# Side-chain preferences of a minibinder for a FeoA-like domain

The target was a ferrous iron transporter FeoA-like domain-containing protein from the FCB group, with the sequence: MESNSKLPQQTMPLTKWIAGEEGVIEAIEGSNRLALRLREVGAVPGALVRILRTGCPVIIQVGTSRFCLRNVDAGCIRGRRAA

The starting design was an 89-residue minibinder: QNHEGNFGLGPEEATEENLSEVVFSMASYADRISKEKGKEEGRKVMIEAVRKVLKKFSKKKIMKKVKEARKYFPDILDDELIEELESLQ

Folding the sequences together gives this model.
Amino acid sequence: MESNSKLPQQTMPLTKWIAGEEGVIEAIEGSNRLALRLREVGAVPGALVRILRTGCPVIIQVGTSRFCLRNVDAGCIRGRRAA
Amino acid sequence: QNHEGNFGLGPEEATEENLSEVVFSMASYADRISKEKGKEEGRKVMIEAVRKVLKKFSKKKIMKKVKEARKYFPDILDDELIEELESLQ
Repeated sequence: MESNSKLPQQTMPLTKWIAGEEGVIEAIEGSNRLALRLREVGAVPGALVRILRTGCPVIIQVGTSRFCLRNVDAGCIRGRRAA
Repeated sequence: QNHEGNFGLGPEEATEENLSEVVFSMASYADRISKEKGKEEGRKVMIEAVRKVLKKFSKKKIMKKVKEARKYFPDILDDELIEELESLQ
């Protein structure tokens, strides 16, 4: 199947990304508590993120560190995938 | 800062349905501790977490999930830690 890599990039929840995709976090739409926890690990707007695993849990990589997120929390992180 | 639980689930929350998520979360937290406080501390955290899950689940079930988690957290889930976890009573 052909990839949609040539289409304009859209901001989407990380739960809509597939394993291996990377891009830039653009917004955190969850609770202030979740936003503070993500900031502690560098997962903030402007940061590069890669999806390592989808499902429950979602596993992401930010820099050299890897984090498990509950699926609902991953759904609160929106970003733009790299072309 | 405060590490109020990992982003995932802790060992006390383990059920048949969420065992994978709990074990992955335990490994993720141990990996983070190992990078922040040293490998021995991360190892101790993981061992303690597995002991708690052993109260509810067989070692065979737990180790299956630990070995799956190793794909994502190979630095903390090394051969030495795996061997030690296999030997827990």

The site combined target strands, carrying Ile59, Arg66 and Cys68, with a helical region carrying Arg37, Glu40 and Val41. The binder met it with an N-terminal loop, its first helix, and its third helix and the adjoining loop. All structures were computed, and every binding outcome is a prediction drawn from a modelled interface. Each trial made one substitution in the parent sequence, meaning the best design up to that point.

## The third helix and its adjoining loop

The first trial, Y72F, removed the hydroxyl from binder Tyr72, which lay against target Leu52, Arg53 and Ile59 and made a backbone hydrogen bond to Arg66. As far as binding the target went, Y72F was predicted to be detrimental. Phenylalanine kept the same contacts, so they offered no explanation for the decline.

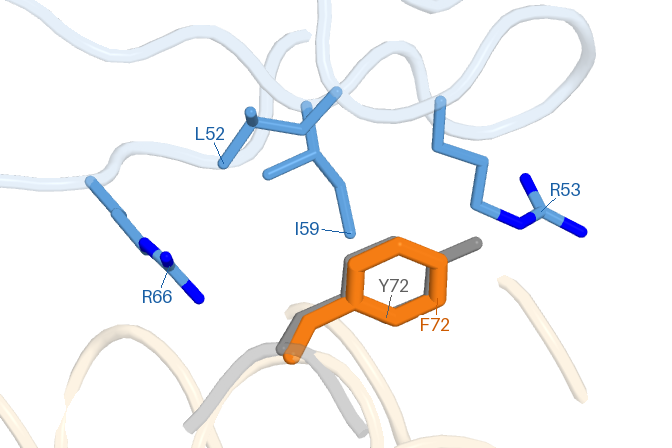
Y72F beside target Leu52, Arg53, Ile59 and Arg66, with the old side chain in gray, the new one in orange and target residues in blue. Only one of the repeated predictions is pictured each time, with dashes for its possible hydrogen bonds; some don't hold up in repeat predictions, and the text doesn't count them.

P74S replaced a binder loop proline that only grazed target Arg66. With serine there, the target was expected to be held more weakly. Ser74 made no lasting contact. Proline restricts the backbone, and may have helped to position the neighbouring aromatic residues.

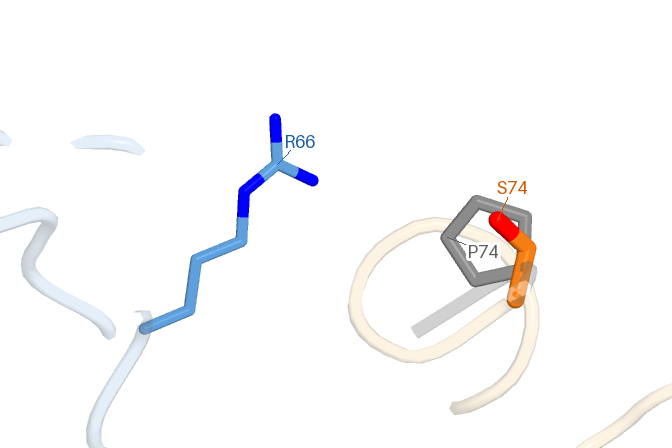
P74S beside target Arg66.

F73P altered the preceding binder residue, whose ring rested on target Ile59, Arg66 and Cys68. This substitution tended to worsen predicted binding severely. The variant could not be placed on the target with confidence, plausibly because proline lacked the ring's broad packing surface. Phe73 was retained.

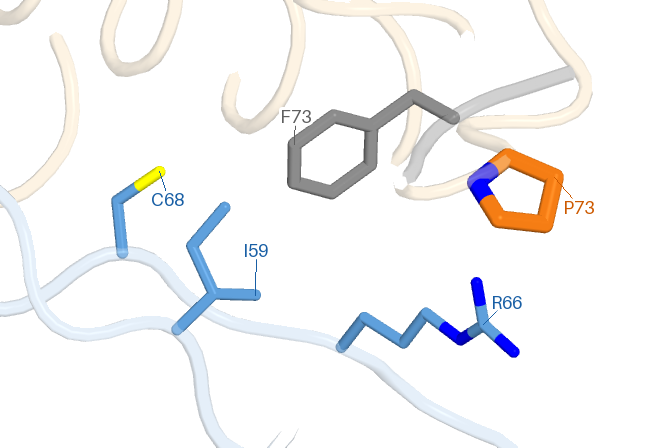
F73P, laid onto the parent's pose, with target Ile59, Arg66 and Cys68.

## The two flanks of the site

Binder Phe7, in the N-terminal loop, contacted target Leu34, Arg37, Leu38, Val41 and Leu69. When F7W was introduced, predicted binding declined. Tryptophan kept those partners and, along with binder Arg32, reached target Phe67, but binder Phe73 lost Cys68. The larger ring may have disturbed the seating of the rest of the binder.

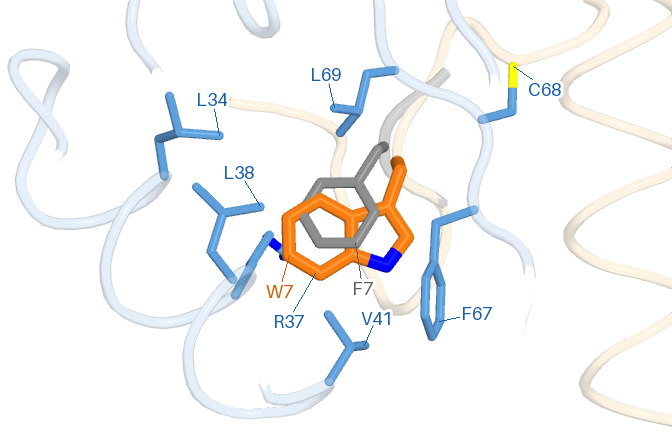
F7W among target Leu34, Arg37, Leu38, Val41, Phe67, Cys68 and Leu69.

K35E reversed the charge of a lysine in the binder's first helix that brushed target Thr64 and Ser65. Its modelled effect on binding was detrimental. Glu35 only skimmed Ser65, while binder Leu9 gained target Arg70 and binder Arg32 gained Phe67. These contacts did not account for the result.

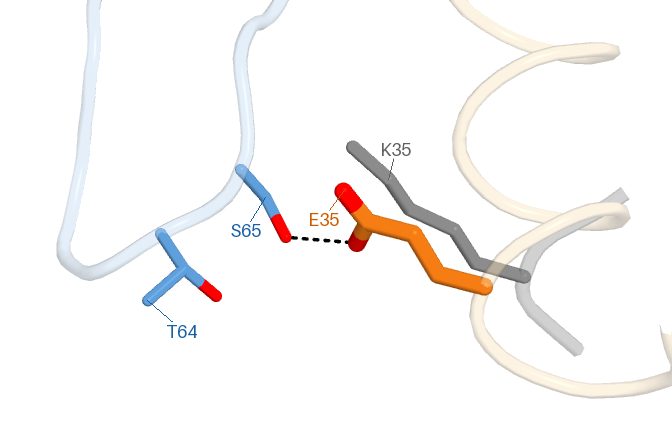
K35E near target Thr64 and Ser65.

F73A cut the binder ring that covered target Ile59, Arg66 and Cys68 down to a methyl group. The target was predicted to be held far more weakly, and again no reliable pose emerged. Since alanine lacks proline's backbone constraints, the likeliest common cause was loss of the large hydrophobic side chain.

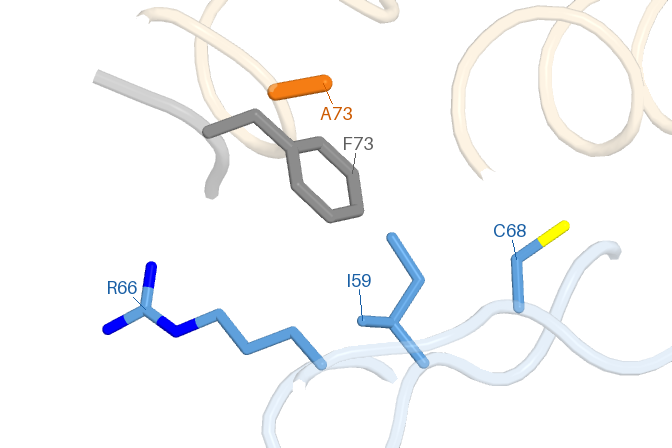
F73A with target Ile59, Arg66 and Cys68.

F7L put a smaller, aliphatic residue where binder Phe7 met target Leu34, Arg37, Leu38, Val41 and Leu69. It tended to improve predicted binding and entered the parent sequence. Leucine gave up Leu34 and Leu38 but added Phe67. Binder Leu9 also reached target Arg70, and binder Arg32 settled against Val41 and Phe67. Set beside the tryptophan result, this suggested that a compact hydrophobic residue let the surrounding binder fit better.

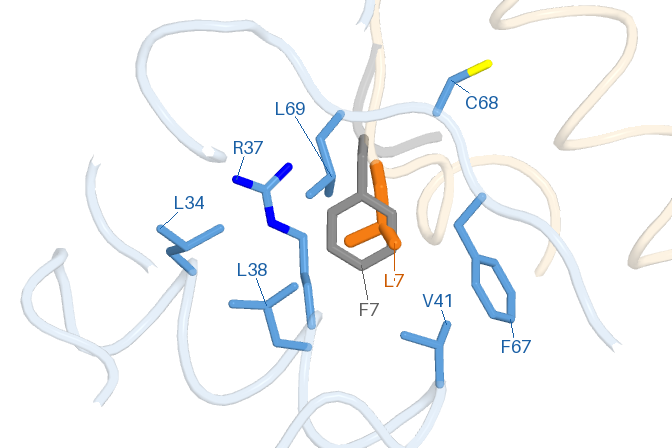
F7L among target Leu34, Arg37, Leu38, Val41, Phe67, Cys68 and Leu69.

## The face of the first helix

Binder Ser25 made only glancing contact with target Cys68. When S25Y was introduced, modelled binding declined. Tyrosine met target Pro57 and Cys68 and hydrogen-bonded to the backbone of Arg70. However, binder Leu7 lost Leu69, Leu9 lost Arg70, and Ser28 lost its hydrogen bond to Cys68. The ring apparently made its own contacts at its neighbours' expense.

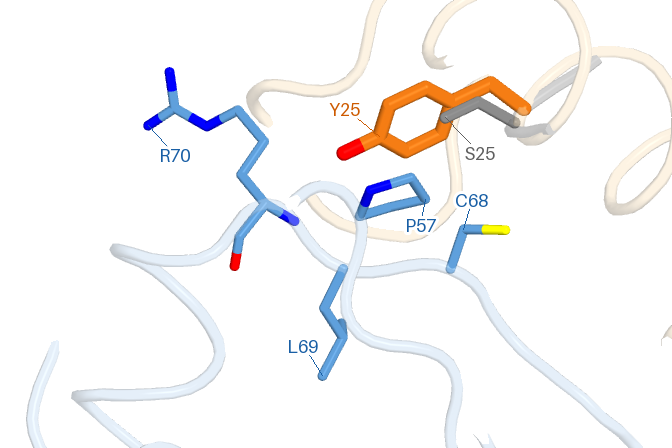
S25Y with target Pro57, Cys68, Leu69 and Arg70.

S28K lengthened binder Ser28, which sat against target Cys68 and hydrogen-bonded to its backbone. For predicted binding, this was strongly detrimental. The pose shifted, and lysine bonded to the backbone of Arg66 instead. Binder Asn6 moved onto Cys68, while Leu7 left Arg37, Val41 and Phe67 for Arg70. There was probably too little room for a long side chain between helix and strand.

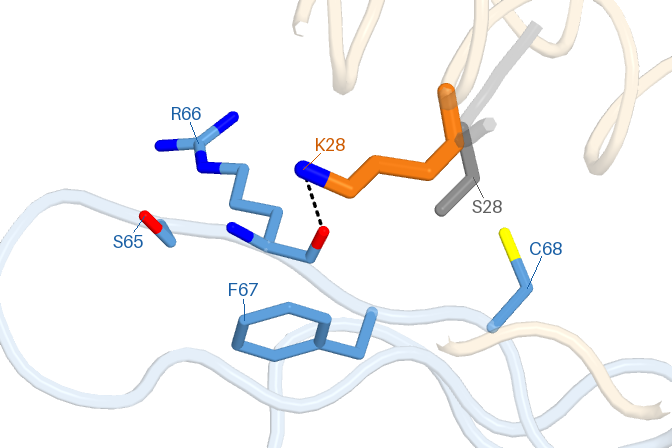
S28K with target Ser65, Arg66, Phe67 and Cys68.

S20E placed an acid at binder Ser20, which had no persistent contact with the target. With this substitution, the target was expected to be held more tightly, and Glu20 was carried forward. It formed a salt bridge with target Arg53, a charge pairing that presumably outweighed the loss of contact between binder Arg32 and target Val41.

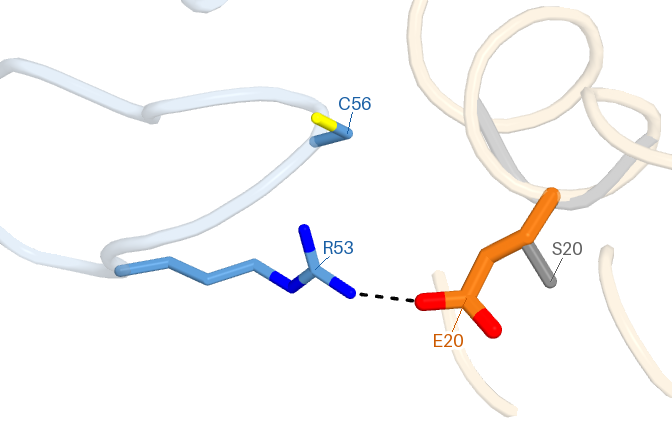
S20E near target Arg53 and Cys56.

## The loop and helix over the target strand

L9K introduced a positive charge where binder Leu9 leaned on target Arg70. It tended to leave predicted binding alone and was not adopted. Lysine still lay along Arg70, bringing like charges together, but that arginine gained a backbone hydrogen bond from binder Gly8 and a salt bridge with binder Glu13. These effects may have cancelled.

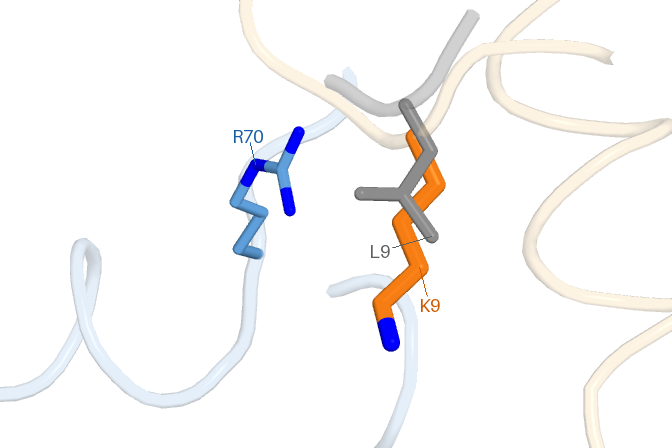
L9K beside target Arg70.

Binder Gly8 lightly touched target Cys68 and Arg70. When G8L was introduced, predicted binding fell sharply. The new leucine rested on Cys68, but binder Leu7 lost Val41 and Phe67. Glycine's small size and backbone freedom probably allowed the loop to seat Leu7.

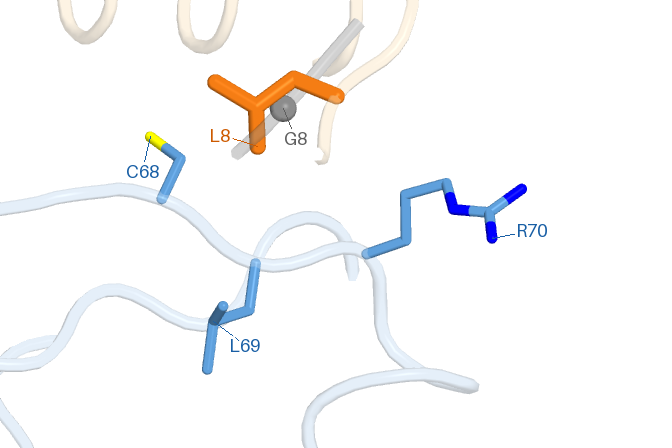
G8L with target Cys68, Leu69 and Arg70.

S28Y put an aromatic ring in place of the binder serine that bonded to the backbone of target Cys68. The computed effect on binding was highly detrimental. Tyrosine spread across Arg66, Phe67 and Cys68 without that hydrogen bond, while binder Leu7 lost Val41 and Phe67, and Phe73 lost Arg66. As with lysine, bulk here seemed to disrupt packing well beyond the substituted position.

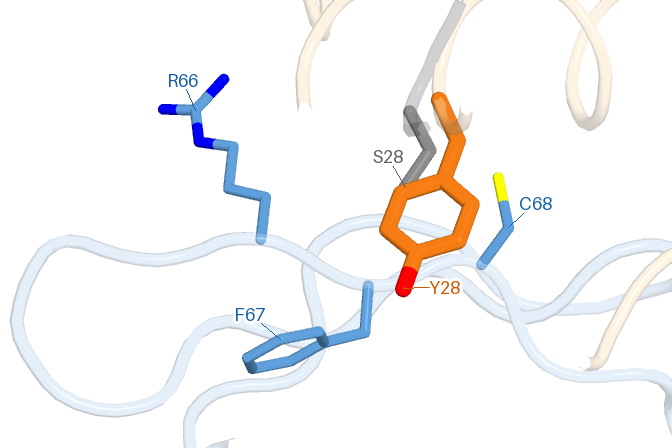
S28Y with target Arg66, Phe67 and Cys68.

L7R replaced the binder leucine nestled among target Arg37, Val41, Phe67 and Leu69. With arginine there, the target was predicted to be held much more weakly. Arg7 left that patch and touched only target Arg33. A positive charge was probably ill suited to a hydrophobic surface bordered by arginine.

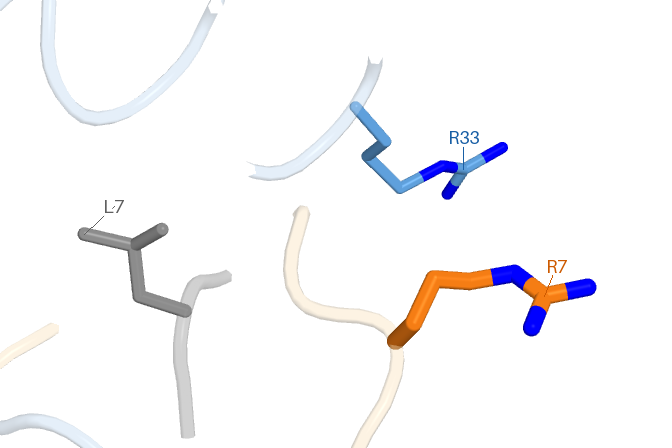
L7R with target Arg33, showing the old binder laid onto the new pose.

## The outer edges of the interface

Y72F was tried again, now in a parent carrying Leu7 and Glu20. Binder Tyr72 still contacted target Leu52, Arg53 and Ile59, with its backbone bond to Arg66. This time the substitution tended to leave modelled binding unchanged, and tyrosine stayed. The contacts were again preserved, so any contribution from the hydroxyl appeared to depend on the surrounding sequence.

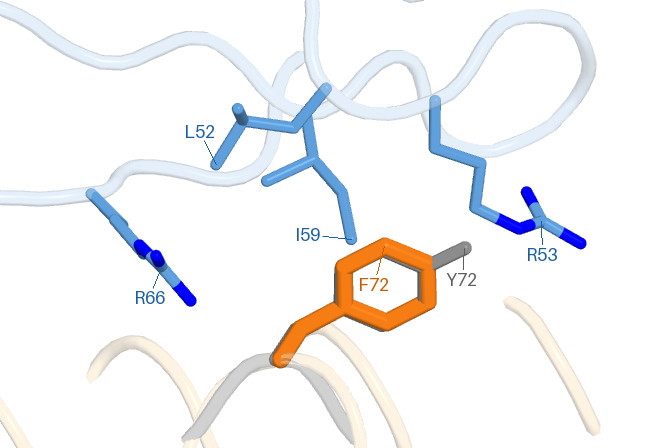
Y72F with target Leu52, Arg53, Ile59 and Arg66.

Binder Gly5 had made a backbone hydrogen bond to target Arg37 in the starting design, but by now only brushed Glu40. When G5R was introduced, predicted binding improved, and the variant became the parent sequence. Arg5 itself remained in marginal contact with Glu40. Binder Glu4, however, formed a salt bridge with target Arg33, and binder Arg32 regained Val41. The benefit may have been indirect, through a repositioned loop.

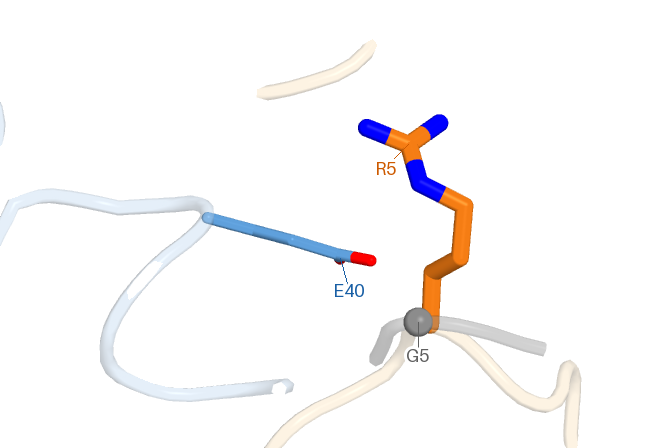
G5R near target Glu40.

E20Y exchanged the binder glutamate paired with target Arg53 for an uncharged ring. As far as predicted binding went, this was severely detrimental. Tyr20 found no stable partner, and binder Arg32 lost both its salt bridge to Glu40 and its contact with Val41. Losing the Arg53 pairing likely contributed, although the distant changes suggested a wider disturbance.

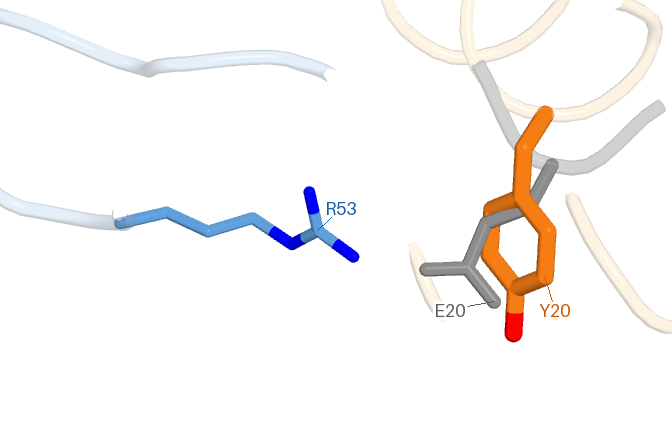
E20Y near target Arg53.

## What the target asks of a binder

The best design combined F7L, S20E and G5R. It was predicted to bind far better than the starting design, with a confidently modelled interface. Its sequence was: QNHERNLGLGPEEATEENLEEVVFSMASYADRISKEKGKEEGRKVMIEAVRKVLKKFSKKKIMKKVKEARKYFPDILDDELIEELESLQ

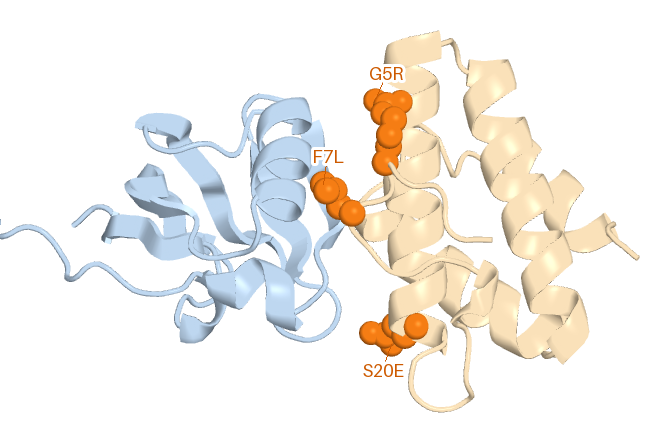
The whole final complex, with the target in pale blue, the binder in pale orange and side chains that differ from the start as orange spheres.

The predictions favored hydrophobic anchors on either side of a closely fitting centre. Binder position 7 did best with leucine against target Val41, Phe67 and Leu69, while Phe73 and Tyr72 supplied rings over the strand surface around target Ile59. Between them, small residues were preferred: Ser28 for its hydrogen bond to the target Cys68 backbone, Ser25 beside it, and Gly8 in the loop. Binder Glu21 and Phe24 also covered the region around target Pro57, but were never varied.

Around this core, the models favored complementary charge, with binder Glu20 paired to target Arg53, Glu4 to Arg33 and Arg32 to Glu40. Only the first of these was tested by substitution. Arginine was preferred to glycine at binder position 5, Pro74 and Lys35 were worth keeping, and position 9 tolerated either leucine or lysine.

The predictions argued against shrinking Phe73, putting tryptophan or arginine at position 7, replacing Glu20 with tyrosine, or adding bulk at positions 8, 25 and 28, where new contacts came at the cost of established ones.